# Fitting a nanobody to a PemK-like protein

The site on this PemK-like protein from Bacillota posed a problem of mixed chemistry. Acidic and basic side chains lay among aromatic and aliphatic ones, so a binder had to cover nonpolar patches without leaving nearby charges unpartnered. The binder was a 113-residue nanobody, with loops CDR1, CDR2 and CDR3 on a supporting framework. All structures and binding outcomes here are computational predictions, and none has been measured in an experiment.

Target: MDLEIGQVISARIRFNNFGLKSSSKHPYLIVGIDEELRTVEIAQLDSLQGKEYKAAMRCNKVIFCDEPIETVIDRDSYVQLDNTFRVELYDGLTRYRRQTDKLSEEKLKDVLKSYRSYHEVHHIDENKQVYMDRGEFENLQNT

Starting nanobody: QVQLQESGGGLVQPGGSLRLSCAASGTINSMYVAGWYRQAPGKERELVASIINPSKLRYAESVEGRFTISRDNVKNTLYLQMNSLKPEDTAMYYCRDSFRNSWGQGTQVTVSS

This is the structural model for those sequences.
Amino acid sequence: MDLEIGQVISARIRFNNFGLKSSSKHPYLIVGIDEELRTVEIAQLDSLQGKEYKAAMRCNKVIFCDEPIETVIDRDSYVQLDNTFRVELYDGLTRYRRQTDKLSEEKLKDVLKSYRSYHEVHHIDENKQVYMDRGEFENLQNT
Amino acid sequence: QVQLQESGGGLVQPGGSLRLSCAASGTINSMYVAGWYRQAPGKERELVASIINPSKLRYAESVEGRFTISRDNVKNTLYLQMNSLKPEDTAMYYCRDSFRNSWGQGTQVTVSS
Repeated sequence: MDLEIGQVISARIRFNNFGLKSSSKHPYLIVGIDEELRTVEIAQLDSLQGKEYKAAMRCNKVIFCDEPIETVIDRDSYVQLDNTFRVELYDGLTRYRRQTDKLSEEKLKDVLKSYRSYHEVHHIDENKQVYMDRGEFENLQNT
Repeated sequence: QVQLQESGGGLVQPGGSLRLSCAASGTINSMYVAGWYRQAPGKERELVASIINPSKLRYAESVEGRFTISRDNVKNTLYLQMNSLKPEDTAMYYCRDSFRNSWGQGTQVTVSS
């Protein structure tokens, strides 16, 4: 029942180190889990519907919902490679999982490759280098 | 792409101190998720200390209170201050940029009684 890379969590988060936070739950793809650092690395997901121009942006990676049919997303989507966050790894974090299924293996491998390649050549501003410990993360869910 | 170079290792007596440095270079060289690891002969590599964003520090139980991790963002340098060294601290010490999964070549620390 542990969290796995390729699962999706639905949560409210803090977006930057100036205190900007989400007003509603949003889906995030798990792109990394580090047991030694006790961190879960997540990247923002969005629907392509009505936003097809996003597919051409280098900071976005498209995930089509079919071939194979995905269960963890219900429509064509994109991962925002430049909107990434870290959360403390703790047992209760599984409550926010959209479901236990993962993105299909081949699409997940492709997304992870794009994610790591993007960050080999792009800097994340210090104000967007976000870490939320368990206490902060749980509090955000109750507001 | 980040390139990491450790320095500051050496031979020291028990109770002594050393300061390890890890200089980051390359086009994209900032390290916001980083740490020090060590590997003693015949043992698995272990996390010694990590830093995530300036305010989140974590230490292995065996070094807590004796070692201090810090980062100089202007110099893009990660430090490990090691005090009250013990023979058990003898190992090759590695710097890691955990976000990019980049490793330095290591610096040897030897604490001999």

Numbering runs sequentially along each chain, with no antibody scheme. Every substitution was in the nanobody, and each variant was made from and compared with the working design, meaning the best so far.

## 1. Charges in CDR2 and CDR3

S50R+I52K+R58S+F99R scored far below the starting design, and no reliable pose emerged. Originally, binder I52 had rested against target Y131, and binder F99 against target E41, R86, H119 and I124. Positive charges may have suited neither place, outweighing any relief from removing binder R58 beside the like-charged target R38. The individual effects could not be separated.

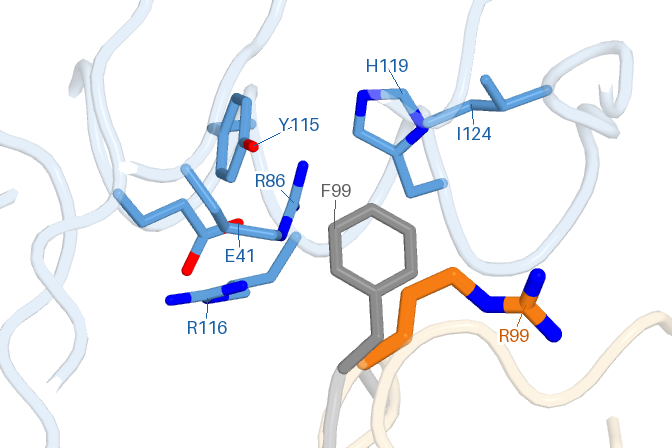
F99R, laid onto the earlier design's pose near target E41, R86, H119 and I124, with the old side chain gray, the new one orange and target residues blue. Dashes in these pictures mark polar contacts in a single prediction; the description keeps to bonds found in a majority of the models.

## 2. Changes across CDR1 and CDR2

With I28F+S30V+S50K+N53D, computed binding went down sharply. Binder I28 had lain against target V121 and H123, while the other replaced residues only grazed the target. The model could not place the variant with confidence, so crowding by the new ring and the cost of the added charges both remained conjectures.

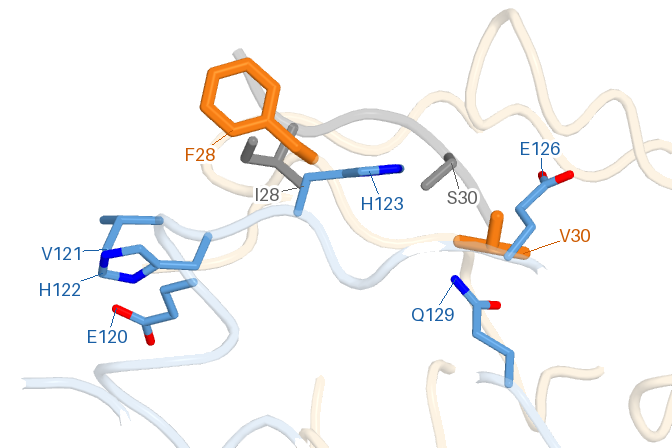
I28F and S30V near target V121, H122 and H123.

## 3. Leucine at position 99

F99L was predicted to weaken binding. In the starting pose, the phenylalanine of CDR3 spanned target E41, R86, H119 and I124. Leucine is also hydrophobic, but it is smaller and lacks a flat face, and it may have filled that space less well. Its own placement was uncertain.

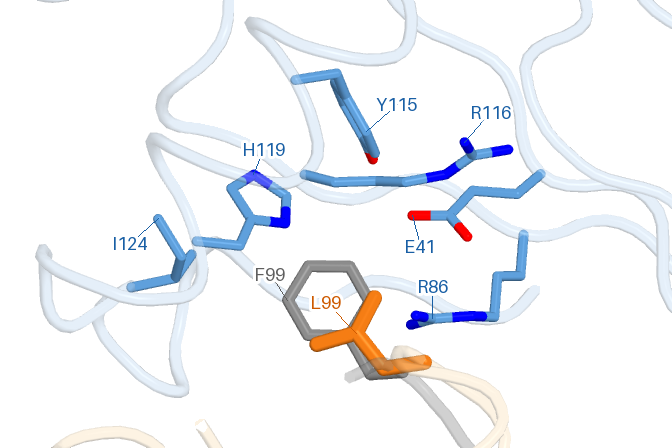
F99L among target E41, R86, H119 and I124.

## 4. CDR1 changes with tyrosine at 99

Predicted affinity was much lower for I28E+S30V+Y32T+F99Y, which had no dependable pose. Glutamate put a charge where binder I28 had met target V121, and threonine removed the ring that had touched target I124 and Q129. Lost nonpolar contact in CDR1 was a plausible cause, although the hydroxyl added at 99 was not tested separately.

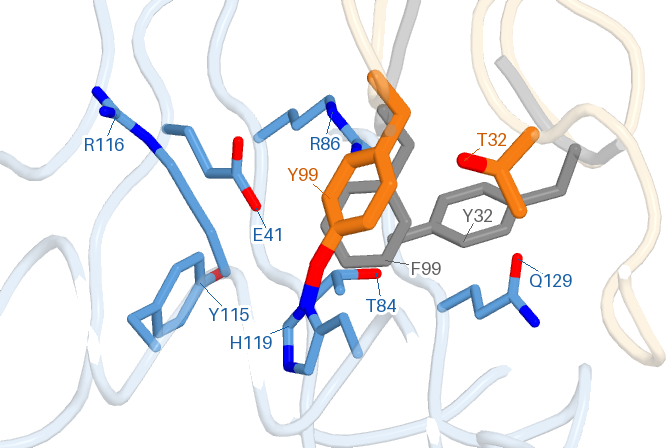
F99Y and Y32T near target E41, R86, H119 and Q129.

## 5. Glutamate at position 99

F99E was expected to reduce affinity. An acid might in principle have paired with target R86, but the phenylalanine it replaced also bordered target E41 and I124. Repulsion and lost hydrophobic surface could explain the decline, though no trustworthy structure confirmed either.

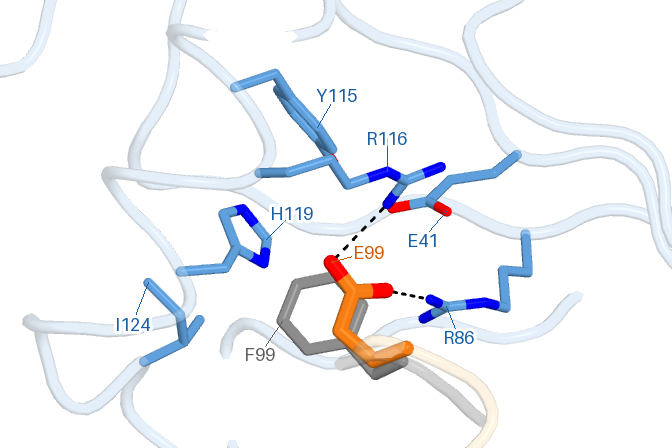
F99E beside target E41, R86 and I124.

## 6. Aspartate at position 98

S98D scored below the working design, and its position on the target was unresolved. Binder S98, in CDR3, had only brushed target L37, so little contact was there to lose. A carboxylate beside leucine may have been costly to strip of water, but the contacts did not settle the cause.

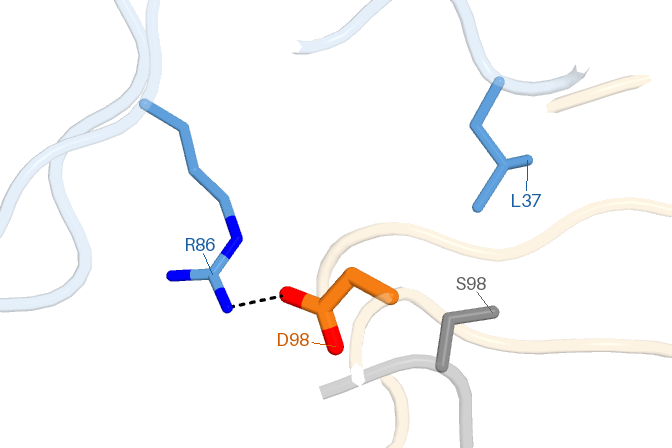
S98D with target L37 and R86.

## 7. Hydrophobic residues in all three loops

I28L+I52L+S98F+R100Y was predicted to weaken binding greatly, and no convincing complex formed. The leucines altered the branching of side chains that had met target V121, H123 and Y131. Position 98 gained a bulky ring, and binder R100, which had hydrogen-bonded to the backbone of target H119, was lost. Greater hydrophobicity was apparently not enough.

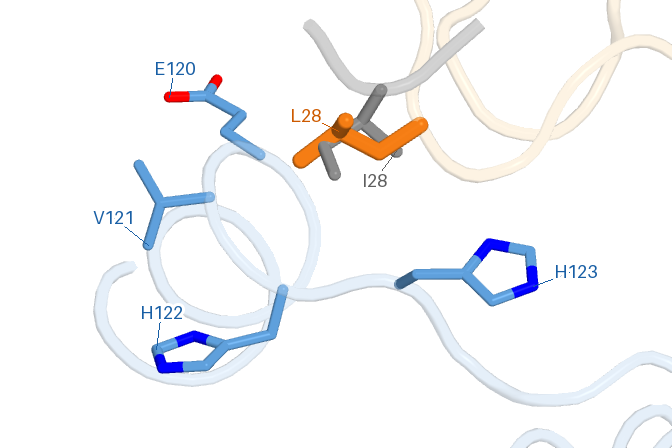
I28L near target V121 and H123.

## 8. Aspartate at position 99

Computed binding went down with F99D, again without a settled pose. Aspartate offered even less nonpolar surface than glutamate to replace the ring between target E41, R86, H119 and I124. Together, the two acids suggested that a nearby arginine did not make this a good place for negative charge.

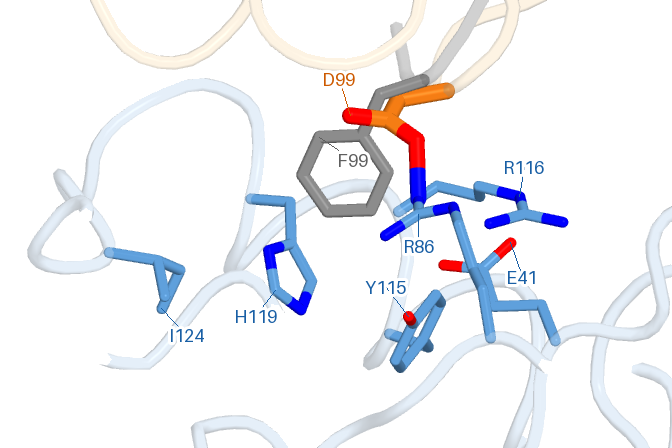
F99D near target E41, R86 and H119.

## 9. Glycine at position 52

I52G scored far below the working design and could not be docked reliably. It removed the CDR2 side chain that had leaned on target Y131. Because this was a single substitution, it showed that the isoleucine mattered in the model, perhaps by covering the tyrosine, perhaps also by restraining a loop that glycine made more flexible.

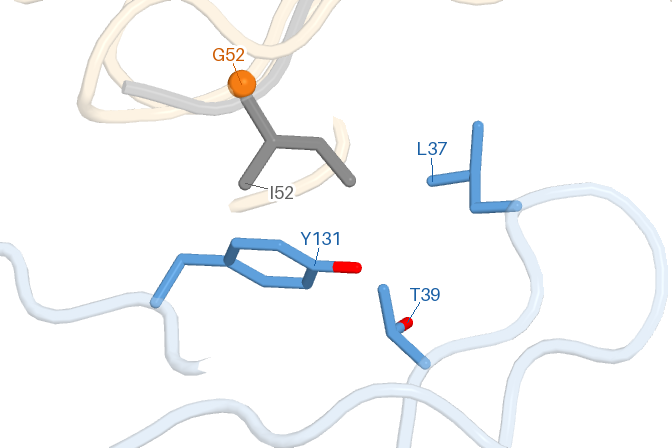
I52G, laid onto the earlier design's pose, with target L37, T39 and Y131.

## 10. CDR2 changes with isoleucine at 98

I52F+N53V+R58D+S98I was expected to reduce affinity substantially. Aspartate at binder position 58 might have attracted target R38, but no credible pose showed such a pair. The accompanying changes put a larger side chain where binder I52 had met target Y131 and made two lightly contacting polar positions hydrophobic. Any of these could have contributed.

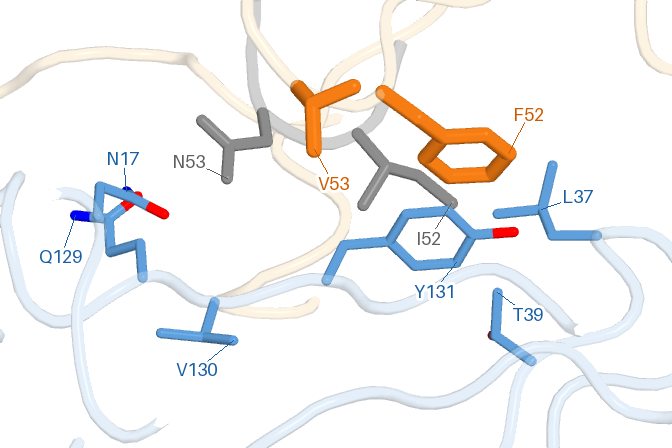
I52F and N53V near target T39, Q129 and Y131.

## 11. Lysine at 32 with CDR2 changes

For Y32K+N53M+P54A+R58I, predicted affinity was lower and the binding geometry unclear. Lysine replaced the ring lying against target I124 and Q129, and isoleucine replaced the arginine beside target R38. Binder N53 had touched the target only lightly and P54 had no persistent contact, although losing proline could have loosened CDR2.

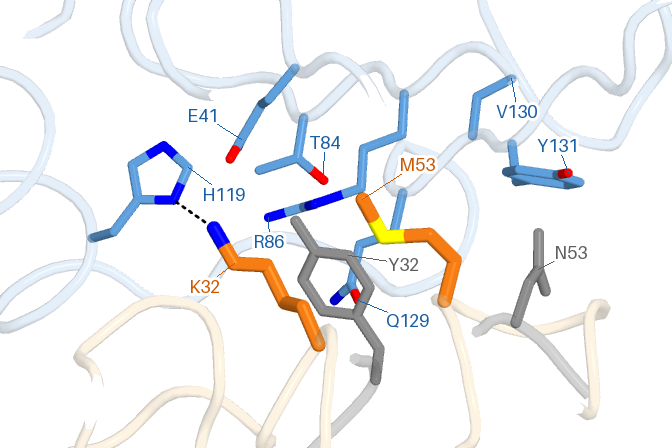
Y32K and N53M near target R86, Q129 and Y131.

## 12. Replacing the arginines at 58 and 96

Computed binding fell steeply with I28T+R58N+R96M+S98A, leaving no well-defined pose. Methionine could not keep the salt bridge between binder R96 and target D34, and threonine offered target V121 and H123 less hydrophobic surface than isoleucine had. Both were reasonable suspects, but neither was isolated.

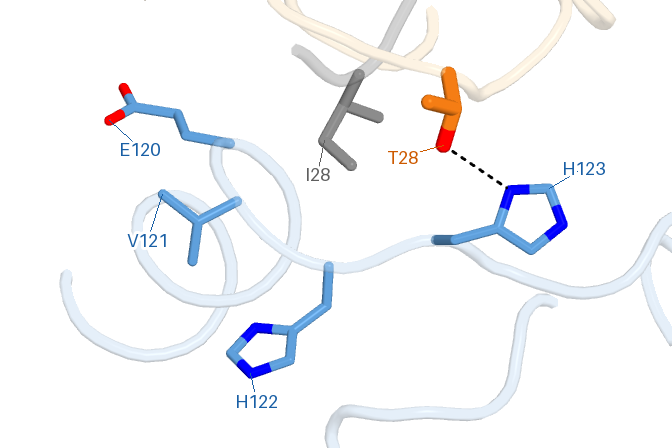
I28T beside target V121 and H123.

## 13. Basic residues in CDR2

S30L+S50K+K56R+S98G scored far below the working design, with no clear placement. K56R preserved the charge next to target Y131, whereas S50K added one near the nonpolar target L37. Every variant with a basic residue at binder position 50 had fared poorly, though always alongside other substitutions.

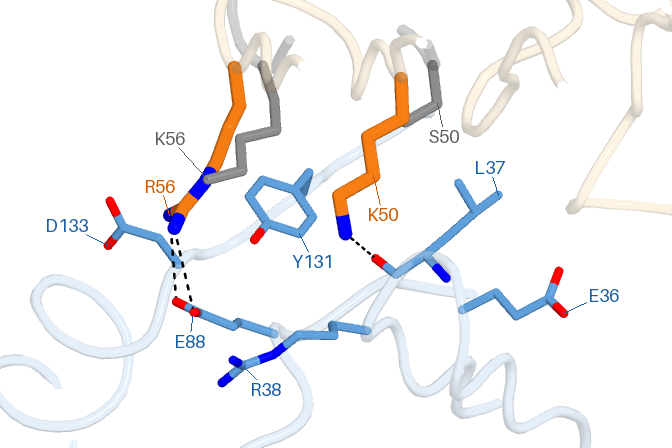
K56R and S50K near target L37, Y131 and D133.

## 14. Tyrosine at position 31

M31Y was predicted to strengthen binding and became the working design. The methionine in CDR1 had made no lasting contact. Tyrosine lay against target R86, I124 and Q129 and hydrogen-bonded to R86 through both backbone and side chain. A ring with a polar tip appeared well matched to this partly charged, partly greasy patch.

The pose also shifted. Binder N29 gained a hydrogen bond to the backbone of target H122, and binder Y32 left target Q129 and bonded to target Y115 and H119. Binder F99 moved from target E41 to lie against Y115, R116 and E120, while binder Q1 lost its backbone bond to target E120. The gain may therefore have reflected the whole rearrangement.

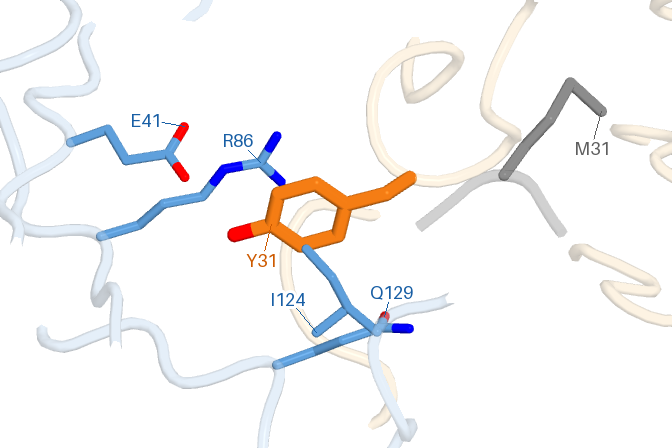
M31Y with target R86, I124 and Q129.

## 15. Leucine at 99 alongside Y31

On the new working design, F99L lowered predicted affinity. Phenylalanine had sat against target Y115, R116 and E120, but leucine only skimmed target E41, R86, Y115 and I124. The pose moved, and binder Y32 returned to target I124 and Q129. Binder Y31 lost its hydrogen bonds to target R86, and binder N29 its bond to target H122. With these neighbors, the ring at 99 seemed to help hold CDR1 in register.

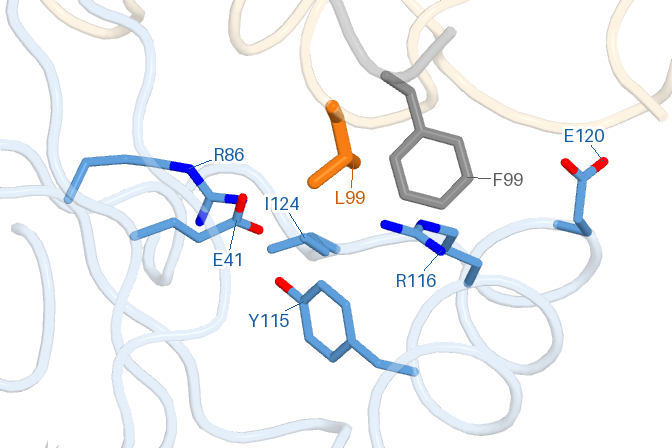
F99L near target R86, Y115, R116 and E120.

## 16. Polar contacts in CDR1 and CDR3

N29S+Y32I+N53L+R100V was expected to reduce affinity severely and gave no secure pose. Binder N29 had bonded to the backbone of target H119 and H122, binder Y32 to target Y115 and H119, and binder R100 had formed a salt bridge with target E120. Shorter or aliphatic replacements probably gave up too much of this network at once.

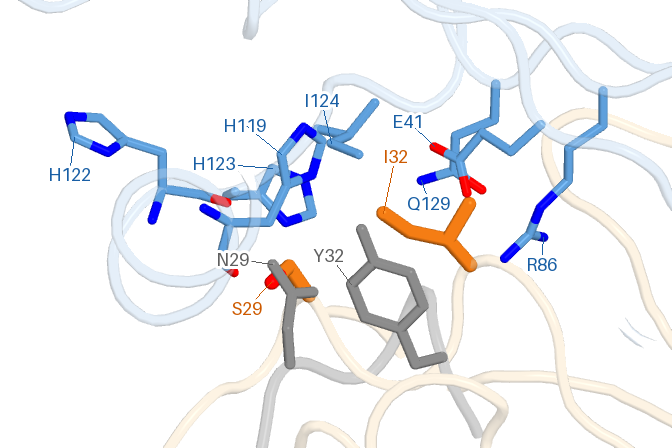
Y32I and N29S, laid onto the earlier design's pose, near target H119, H122 and I124.

## 17. Ring exchanges with asparagine at 34

Y32F+A34N+K56Y+F99L scored far above the working design and replaced it, carrying Y31 forward. Binder F32 gave up tyrosine's hydrogen bonds but nestled against target Y115 and H119. Binder N34 made fuller contact with target L37 than alanine had. Binder Y56 lay along target Y131 and D133, without lysine's salt bridge to the latter. Elsewhere, binder R100 drew against target E120, and binder R96 lost touch with target E36.

Binder L99 now fitted against target Y115, R116 and H119, although F99L alone had twice reduced computed binding. Since F32 shared Y115 and H119 with it, the two may have formed a joint hydrophobic surface. No single substitution could be credited with the gain.

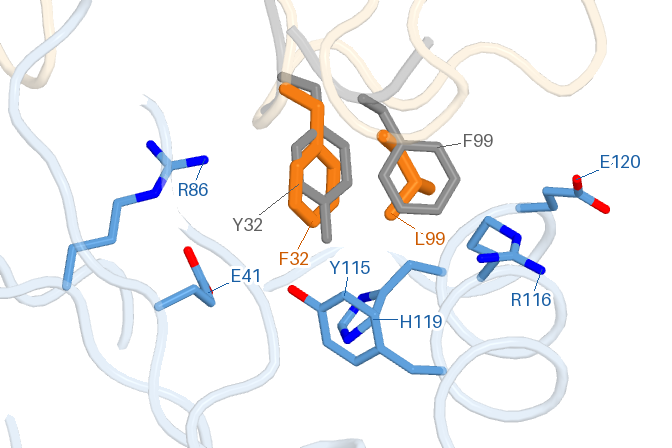
Y32F and F99L with target Y115, R116 and H119.

## 18. Phenylalanine at position 31

Computed binding went down with Y31F, so tyrosine was retained. Phenylalanine kept the ring contacts with target R86, I124 and Q129, as well as the backbone hydrogen bond to R86. The side-chain hydrogen bond disappeared, implying that the hydroxyl itself contributed to predicted affinity.

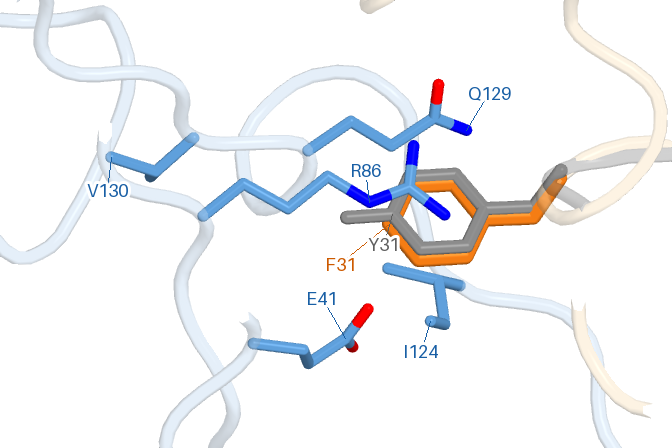
Y31F beside target R86, I124 and Q129.

## The final design

Variant 17, carrying M31Y+Y32F+A34N+K56Y+F99L, was the best overall. It scored far above the starting nanobody, and its interface was predicted with confidence.

Final nanobody: QVQLQESGGGLVQPGGSLRLSCAASGTINSYFVNGWYRQAPGKERELVASIINPSYLRYAESVEGRFTISRDNVKNTLYLQMNSLKPEDTAMYYCRDSLRNSWGQGTQVTVSS

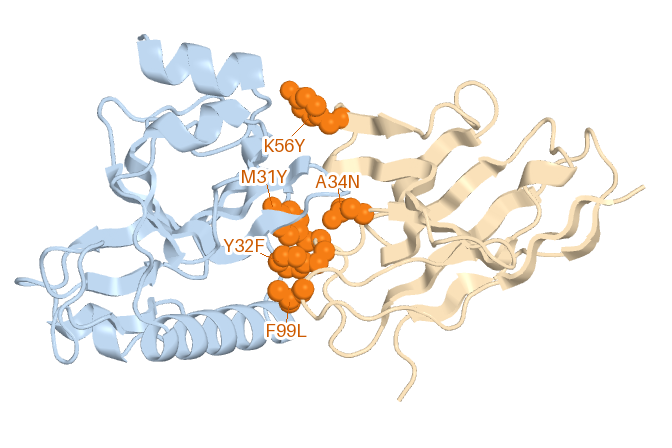
The whole final complex, with the target pale blue, the binder pale orange and the side chains that differ from the start as orange spheres.

## What this target wanted from a binder

The predictions favored tyrosine at binder position 31, with its ring against target R86, I124 and Q129 and its hydroxyl bonded to R86. They also favored keeping isoleucine at 52 against target T39 and Y131. Single substitutions supported both preferences.

Binder F32 and L99 covered the helical patch at target Y115 and H119, while binder N34 met target L37 and binder Y56 met target Y131 and D133. These were favored as a set, and without the other three, phenylalanine did better than leucine at 99.

Around them lay polar contacts that the predictions favored keeping, although none was tested alone: binder N29 to the backbone of target H119 and H122, binder R96 to target D34, and binder R100 to target E120. Binder R58 bonded to the backbone of target L37 despite the neighboring target R38, and no variant that replaced it improved computed binding.

The models argued against acids at binder positions 98 and 99, glycine at 52 and loss of the hydroxyl at 31. Less directly, they disfavored basic residues at 50 and nonaromatic residues at 32.